The target is an OmpA family protein from Cupriavidus.

Target sequence: MACKPGEQFNARFSTEADQLAGAEAGRLGAWVAELQRSYPKRDLFILVSYVKERGASEAIAERRADWIKDFLVSMGEEPKTIVYGGATVRLNPTGRDYSGATDSSVAIEFGPGCPNRCCGALRE

Starting minibinder sequence: LSEEEVRRKVKNTKKSFKELKERWKNRGKEGGLSSNNMLLYLKRAISVLKNVKARAKLTPKVIRETDDLIAALKKEKAIVEKAIAEEKQ

Computed backbone of the complex, before any changes:
């Protein structure tokens, strides 16, 4: 049986923005609220910012990740569960990206805590 | 992407790796990190570092520092994968 341990969300910033527009912030908030309702323990959020190209400055990528971290904390998530994984160039920049990510996105990879169906010997 | 930015990313990743290893050692306890979530982190960290290494023009010293960290992450990934397999038995 396949066990899918986590969920993913792509927060799409406007090209030069380091804050989410209201509609996208609302979409993120709804996603986080769903996680809070579905998973009593929430162990890990990994934040990965995208950059357009190999030479791009990472300053805006870091500010975007900081904004996302602050947003999660404002919704009650513990800072120690939120890990900035860095900035990267998308592998599929031509729009074949099934995740809906853009070059101005922050990918959020969520890992629920135990117990849940993926905890192996610690499952109950 | 500057050499100093890469060195800062390596330093910050080492810090996160150290913190998450401690949480993984305490898996099953309050504040611990499950093996599946440790694996999730390790896969992402390796992917990002490989991308950074491909994006930047680096001196041999910084290439070595980056490669050493990637190797350490891969070693831990194998350990965590074995732990996951044992947890399913």

Nothing here was measured: all structures and all effects on binding are a model's predictions.

The first design carries S34→A, in the loop between the binder's first two helices, where serine only grazes target D43 and C114. What does this mutation do to the interaction?

It is predicted to tighten it, and this design becomes the parent, the best so far and the basis for further mutations. The backbone of A34 hydrogen-bonds to target D43, and the distant binder L1 gains a backbone hydrogen bond with target G55. Alanine may help the loop settle with its main chain facing D43.

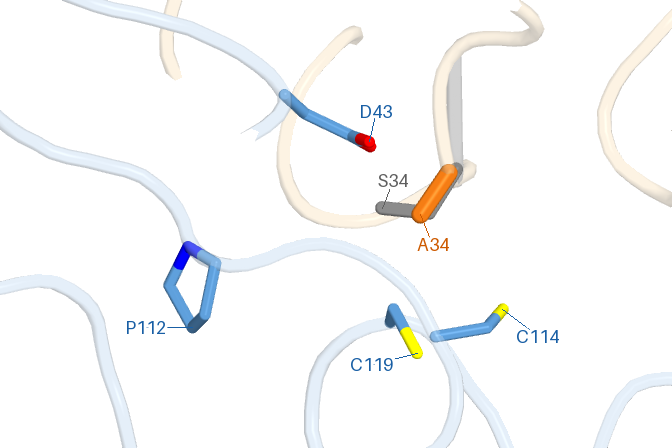
S34→A beside target D43, P112, C114 and C119, with the old side chain gray, the new one orange and target residues blue. In every panel, a dashed line is a polar contact in that particular model; the text counts only contacts that most of the models share.

At the binder's N-terminus, L1 rests against target E58 and bonds to G55 backbone to backbone. What is the verdict on L1→I: tighter, looser or the same binding?

About the same, by prediction, so the parent stays. I1 still touches E58 but lacks the G55 bond, which suggests that this bond contributes little.

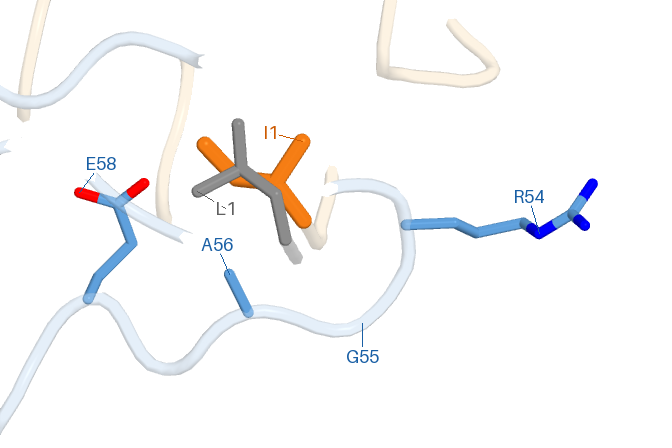
L1→I near target R54, G55, A56 and E58.

In the binder's first helix, E4 has no lasting contact with the target, while K9 forms a salt bridge with target E58. What happens to binding when a design carries both E4→R and K9→D?

Predicted binding improves, and both mutations are carried forward. R4 also finds no steady partner, but D9 lies against target G86 and hydrogen-bonds to the backbone of A87. Glycine leaves the main chain exposed, which plausibly suits a short hydrogen-bond acceptor. Contacts also shift along the binder's second helix, and neither mutation can be credited alone.

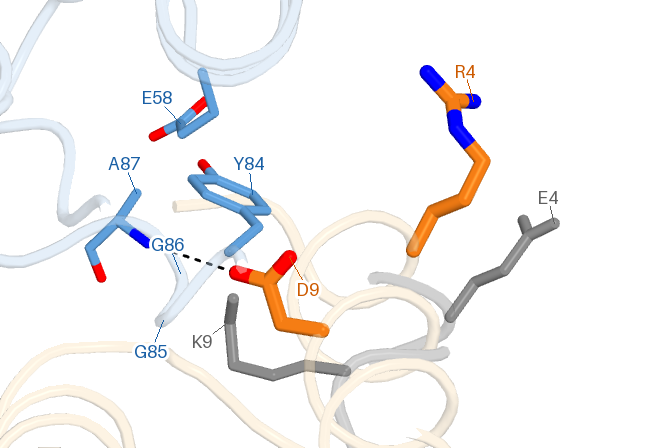
K9→D and E4→R, with target E58, Y84, G85, G86 and A87.

Binder E5, in the first helix, touches target E58 and sits close to the like charge of E62. After E5→L, how well does this design bind?

Better than before, the model predicts, and it becomes the parent. L5 packs against target E58 and A87. Its neighbours engage too, with binder L1 meeting target E53 and V89, and binder R4 meeting E58. Removing a negative charge beside two target glutamates probably lets this end of the helix lie closer.

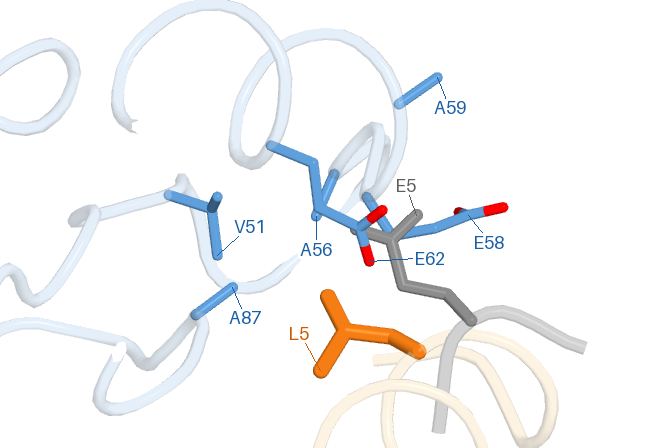
E5→L among target V51, A56, E58, A59, E62 and A87.

Further along that helix, binder R8 leans on target E58 and forms a salt bridge with E62, while binder N12 hydrogen-bonds to E62 and touches target Y84. Does pairing R8→K with N12→Q favour binding or disfavour it?

Neither, it seems from the prediction, and the parent is kept. K8 preserves the salt bridge, and Q12 stays against Y84 without bonding to E62. Either positive side chain appears able to serve at position 8.

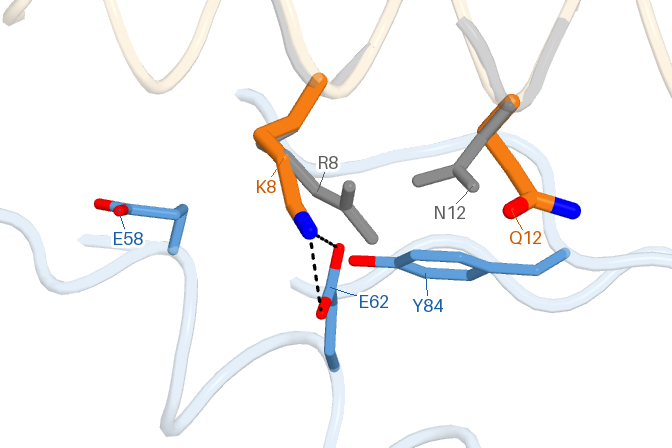
R8→K and N12→Q beside target E58, E62 and Y84.

The mutation N12→R puts a long, positive side chain in place of the asparagine that contacts target E62 and Y84. How would you characterise its impact on the bound state?

The modelled bound state is about as stable as before, so the parent stands. R12 forms salt bridges with target E62 and D66 and still touches Y84, but binder S16 loses its hydrogen bond to the Y84 backbone. That loss, or the cost of stripping water from charged groups, may offset the new pairings.

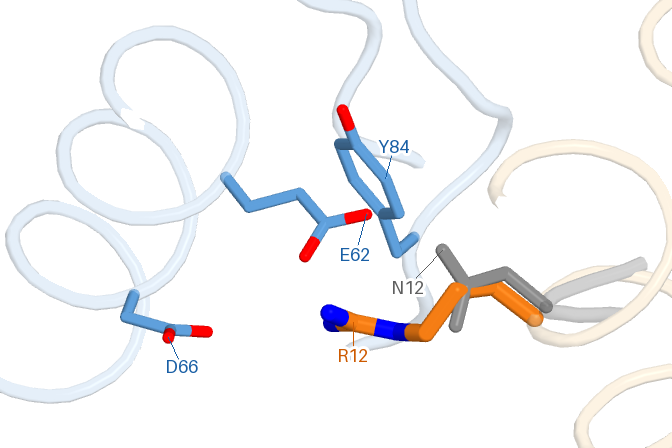
N12→R with target E62, D66 and Y84.

Binder S16, in the first helix, hydrogen-bonds to the backbone of target Y84, and binder S47, in the second, just brushes target L91. What do S16→E and S47→Y together do to the interaction?

Nothing notable is predicted, and neither is retained. E16 keeps the backbone bond and reaches target V83, while Y47 lies against L91. Elsewhere, the hydrogen bond from binder N12 to target E62 and the salt bridge from binder R23 to target D43 disappear, so gains and losses may cancel.

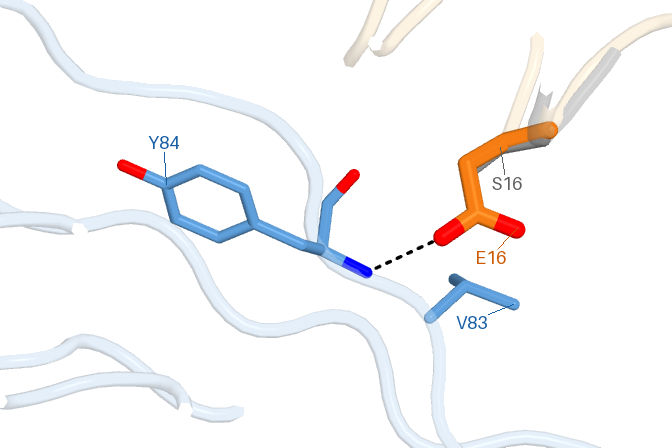
S16→E next to target V83 and Y84.

Binder A34 bonds through its backbone to target D43, and binder E87, in the third helix, touches target L122. Is binding tighter, looser or the same with A34→W and E87→N?

The computed result is about the same, leaving the parent in place. W34 keeps the backbone bond and spreads over target P5, C114, N116, C118, C119, L122 and E124, while N87 bonds to the backbone of target R123. The contacts do not explain why so much added surface brings no benefit.

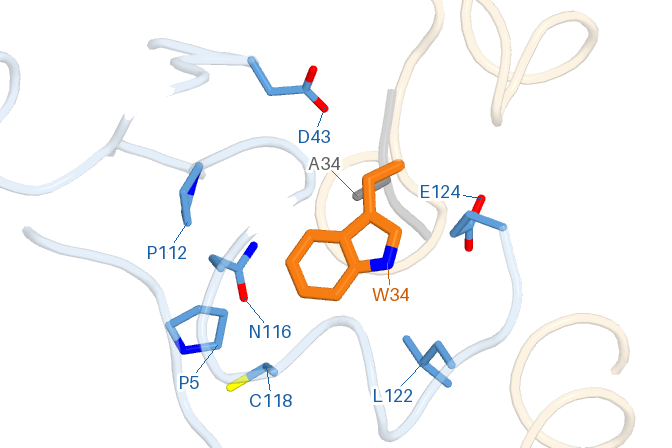
A34→W among target P5, D43, P112, N116, C118, L122 and E124.

In the current parent, L1 packs against target E53 and V89 and shares a backbone hydrogen bond with E53. What happens to binding when the binder carries L1→K?

Binding is expected to deteriorate, and the mutation is dropped. K1 makes no stable contact, binder R4 loses its salt bridge and packing with target E58, and binder L5 leaves target A87. Although the target is acidic here, lysine is probably a poor partner for the nonpolar V89, and the terminus seems to take its neighbours along as it lifts away.

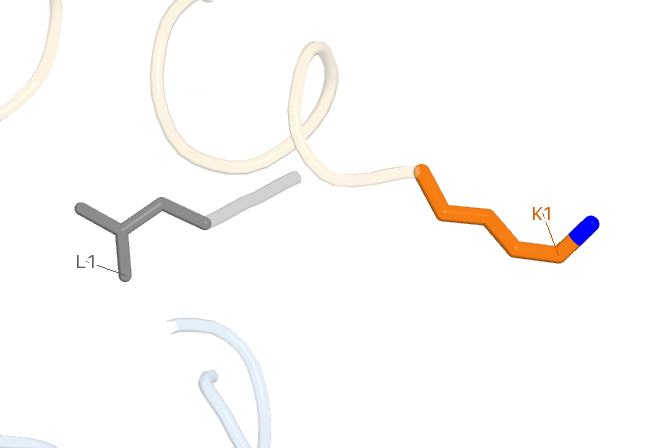
L1→K, with the old binder laid onto the new pose and no target residues drawn.

One turn along the binder, L5 sits against target E58 and A87. After L5→K, how well does the design bind?

Less well than the parent, according to the model, so leucine stays. K5 touches E58 without forming a salt bridge and no longer packs against A87. Binder L1 and R4 lose their packing, though binder S2 gains hydrogen bonding to E58. Since glutamate and lysine both fare worse than leucine, this site seems to disfavour charge of either sign.

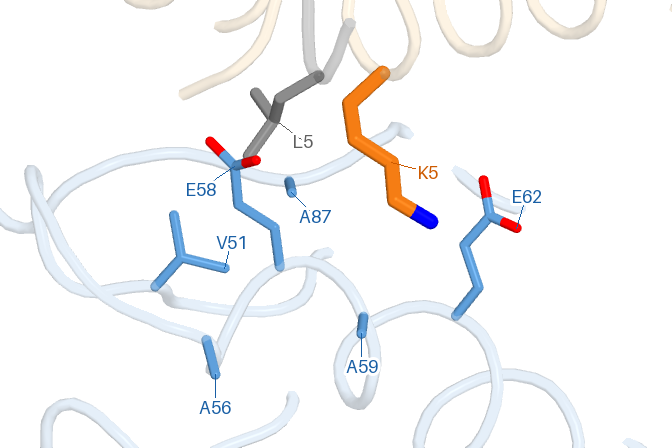
L5→K among target V51, A56, E58, A59, E62 and A87.

Another design makes N12→Q alone, lengthening the amide that bonds to target E62 and rests on Y84. Does this favour binding or disfavour it?

Predicted binding moves neither way, and the parent is unchanged. Q12 keeps the Y84 contact but gives up the E62 bond, and binder R23 loses its salt bridge with target D43. Neither polar link appears essential.

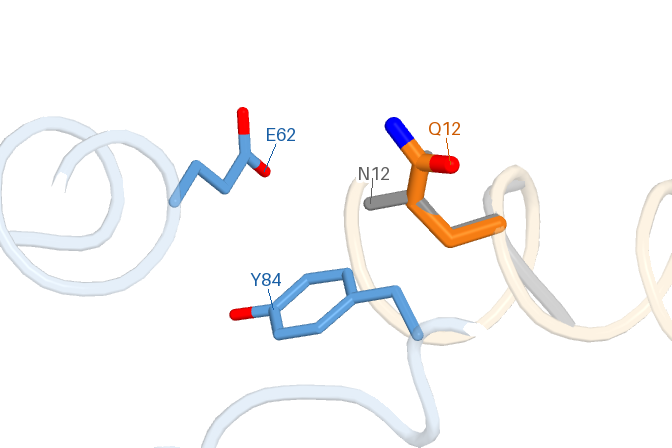
N12→Q beside target E62 and Y84.

Binder D9 lies on target G86 and A87 and bonds to the A87 backbone. In the second helix, binder N37 touches target D43, L44 and G111, hydrogen-bonding to D43 and the backbone of P112. How would you characterise the joint impact of D9→L and N37→A on the bound state?

Its computed stability is essentially unaltered, and the parent remains. L9 only skims target G85 and G86, while A37 keeps the packing against L44 and G111. The lost hydrogen bonds may be dispensable, or new packing may compensate, such as binder A34 on target G113 and binder R44 on target I46. One mutation could also mask the other.

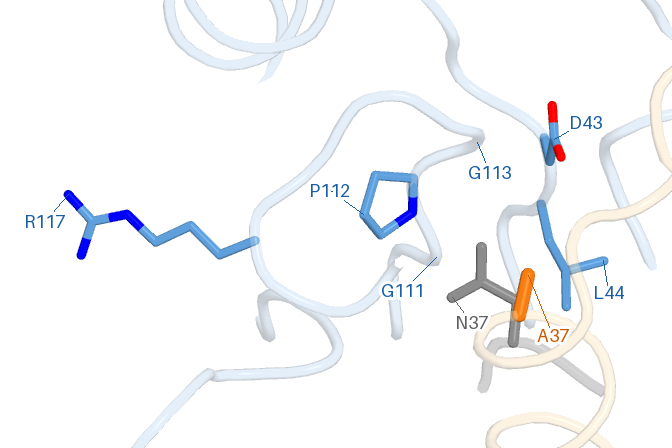
N37→A with target D43, L44, G111, P112, G113 and R117.

In the loop after the binder's first helix, R27 rests against target L122. What does R27→K do to the interaction?

The interaction is predicted to hold steady, and the mutation is not adopted. K27 has no lasting partner, and binder N36 loses its hydrogen bond to the backbone of target C118. These contacts near the target's C-terminus probably contribute little.

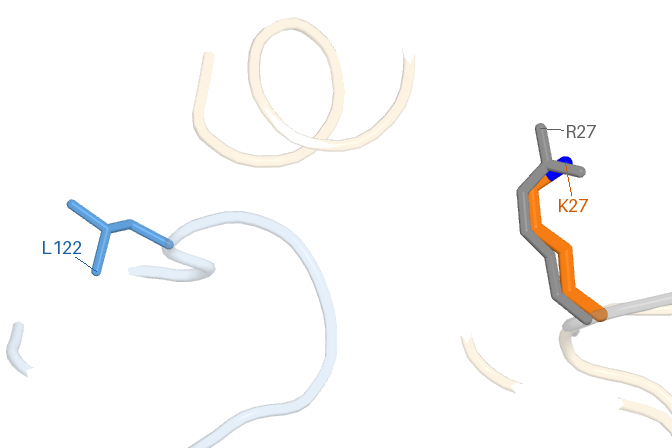
R27→K near target L122.

The mutation N36→F, in the binder's second helix, replaces the amide that bonds to the backbone of target C118 with an aromatic ring. What is your verdict: tighter, looser or the same?

Much the same in the model, so the parent is retained. F36 cannot make that hydrogen bond and instead packs against target C3 and C118. A nonpolar contact appears to substitute evenly for a polar one.

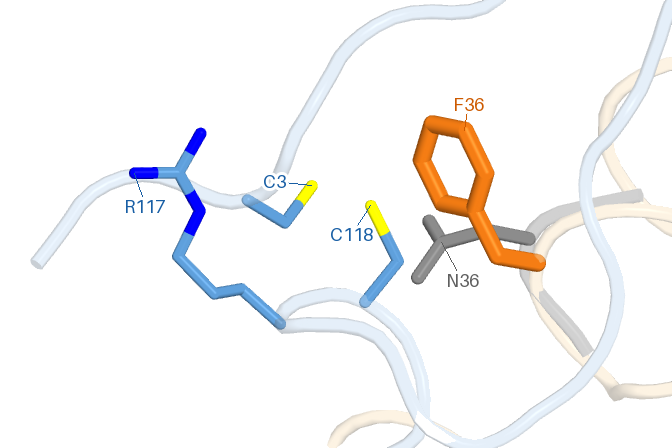
N36→F beside target C3, R117 and C118.

Binder L1 contacts target E53 and V89, while binder R4 lies along target E58 and forms a salt bridge with it. What happens to binding when a design combines L1→V and R4→L?

Binding is expected to stay level, and neither mutation is carried forward. V1 loses the packing but holds the backbone bond with E53, and L4 still touches E58. The salt bridge thus seems optional, and a smaller nonpolar residue can apparently keep the terminus in place where lysine does not.

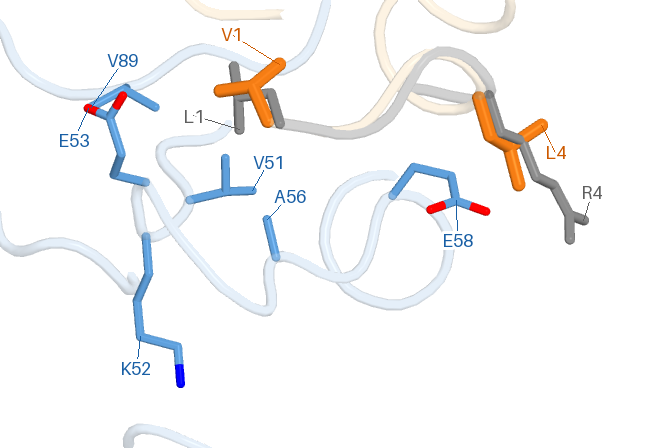
L1→V and R4→L with target V51, K52, E53, A56, E58 and V89.

The aspartate at binder position 9 sits over target G86 and A87, accepting a hydrogen bond from the A87 backbone. After D9→W, how well does the design bind?

It is predicted to bind less well, and the parent keeps D9. W9 touches the same residues without the hydrogen bond. Binder L1 and R4 lose their packing on target E53 and E58, and binder N12 loses its bond to target E62. Leucine also lacks the A87 bond yet is tolerated alongside N37→A, so the likelier cause is the bulky ring displacing the helix.

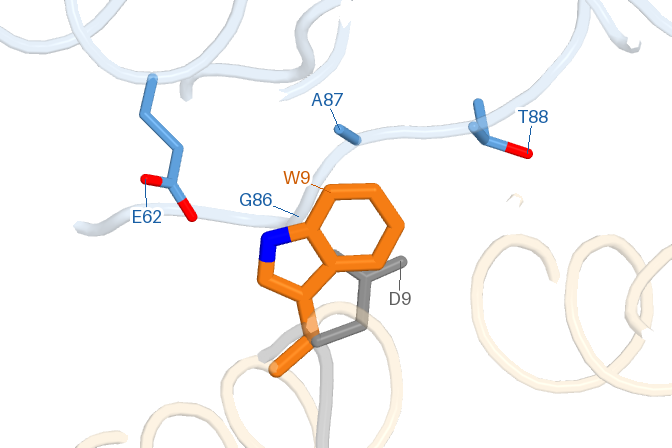
D9→W beside target E62, G86, A87 and T88.

The mutation L5→V shortens the binder side chain that packs against target E58 and A87. Does it favour binding or disfavour it?

Neither, as far as the model can tell, and the parent stays. V5 makes only glancing contact with target A56, E58 and A87. Set beside glutamate and lysine, it suggests that being nonpolar matters more here than filling the space.

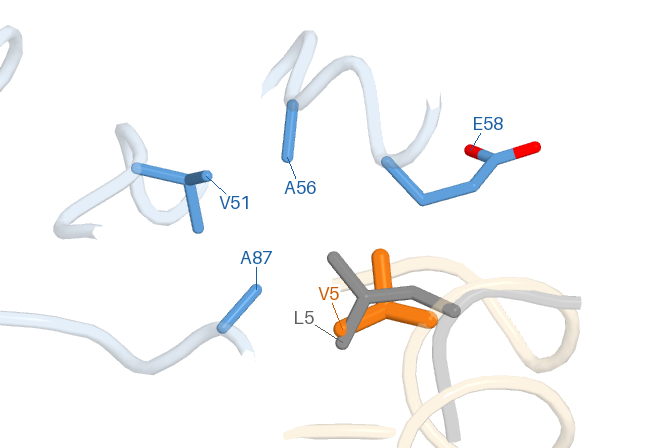
L5→V near target V51, A56, E58 and A87.

The best design overall is the fourth, which carries E4→R, E5→L, K9→D and S34→A. It ranks far above the start in predicted binding, and its interface is modelled with confidence.

Its sequence: LSERLVRRDVKNTKKSFKELKERWKNRGKEGGLASNNMLLYLKRAISVLKNVKARAKLTPKVIRETDDLIAALKKEKAIVEKAIAEEKQ

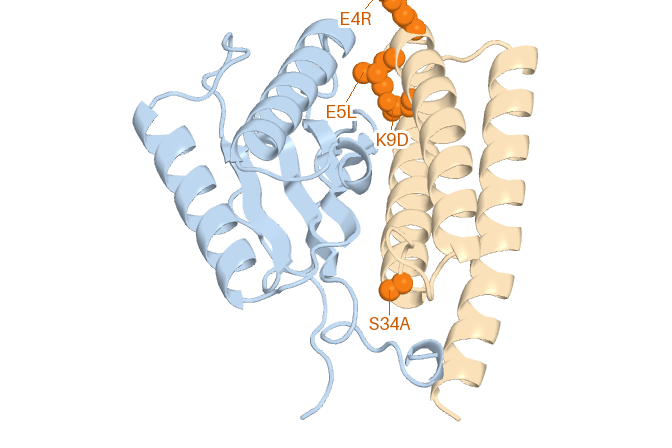
The whole final complex, with the target pale blue, the binder pale orange and the side chains that differ from the start as orange spheres.

Against this target, the predictions favour a binder whose first helix begins close to the surface. That means aliphatic residues at binder position 1, beside target E53 and V89, and at position 5, beside target E58 and A87. Aspartate at position 9, introduced together with R4, suits the target backbone at G86 and A87. At position 34, alanine is preferred to serine, with its backbone bonded to target D43. Arginine or lysine at position 8 pairs with target E62, and position 12 accepts asparagine, glutamine or arginine against target Y84.

The rest of the modelled interface includes nonpolar packing by binder L20, L33, L40 and Y41 over target L44, I46 and V83, plus polar links from binder R23, R44, N51 and R55 to target D43, E109, T88 and E53, respectively. These binder positions are not varied, so their preferences remain untested.

The predictions disfavour lysine at binder position 1, either charge at position 5 and a bulky ring at position 9. Nearby target glutamates are not reason enough to add a positive charge, and extra contact with the target's C-terminal stretch brings no computed gain.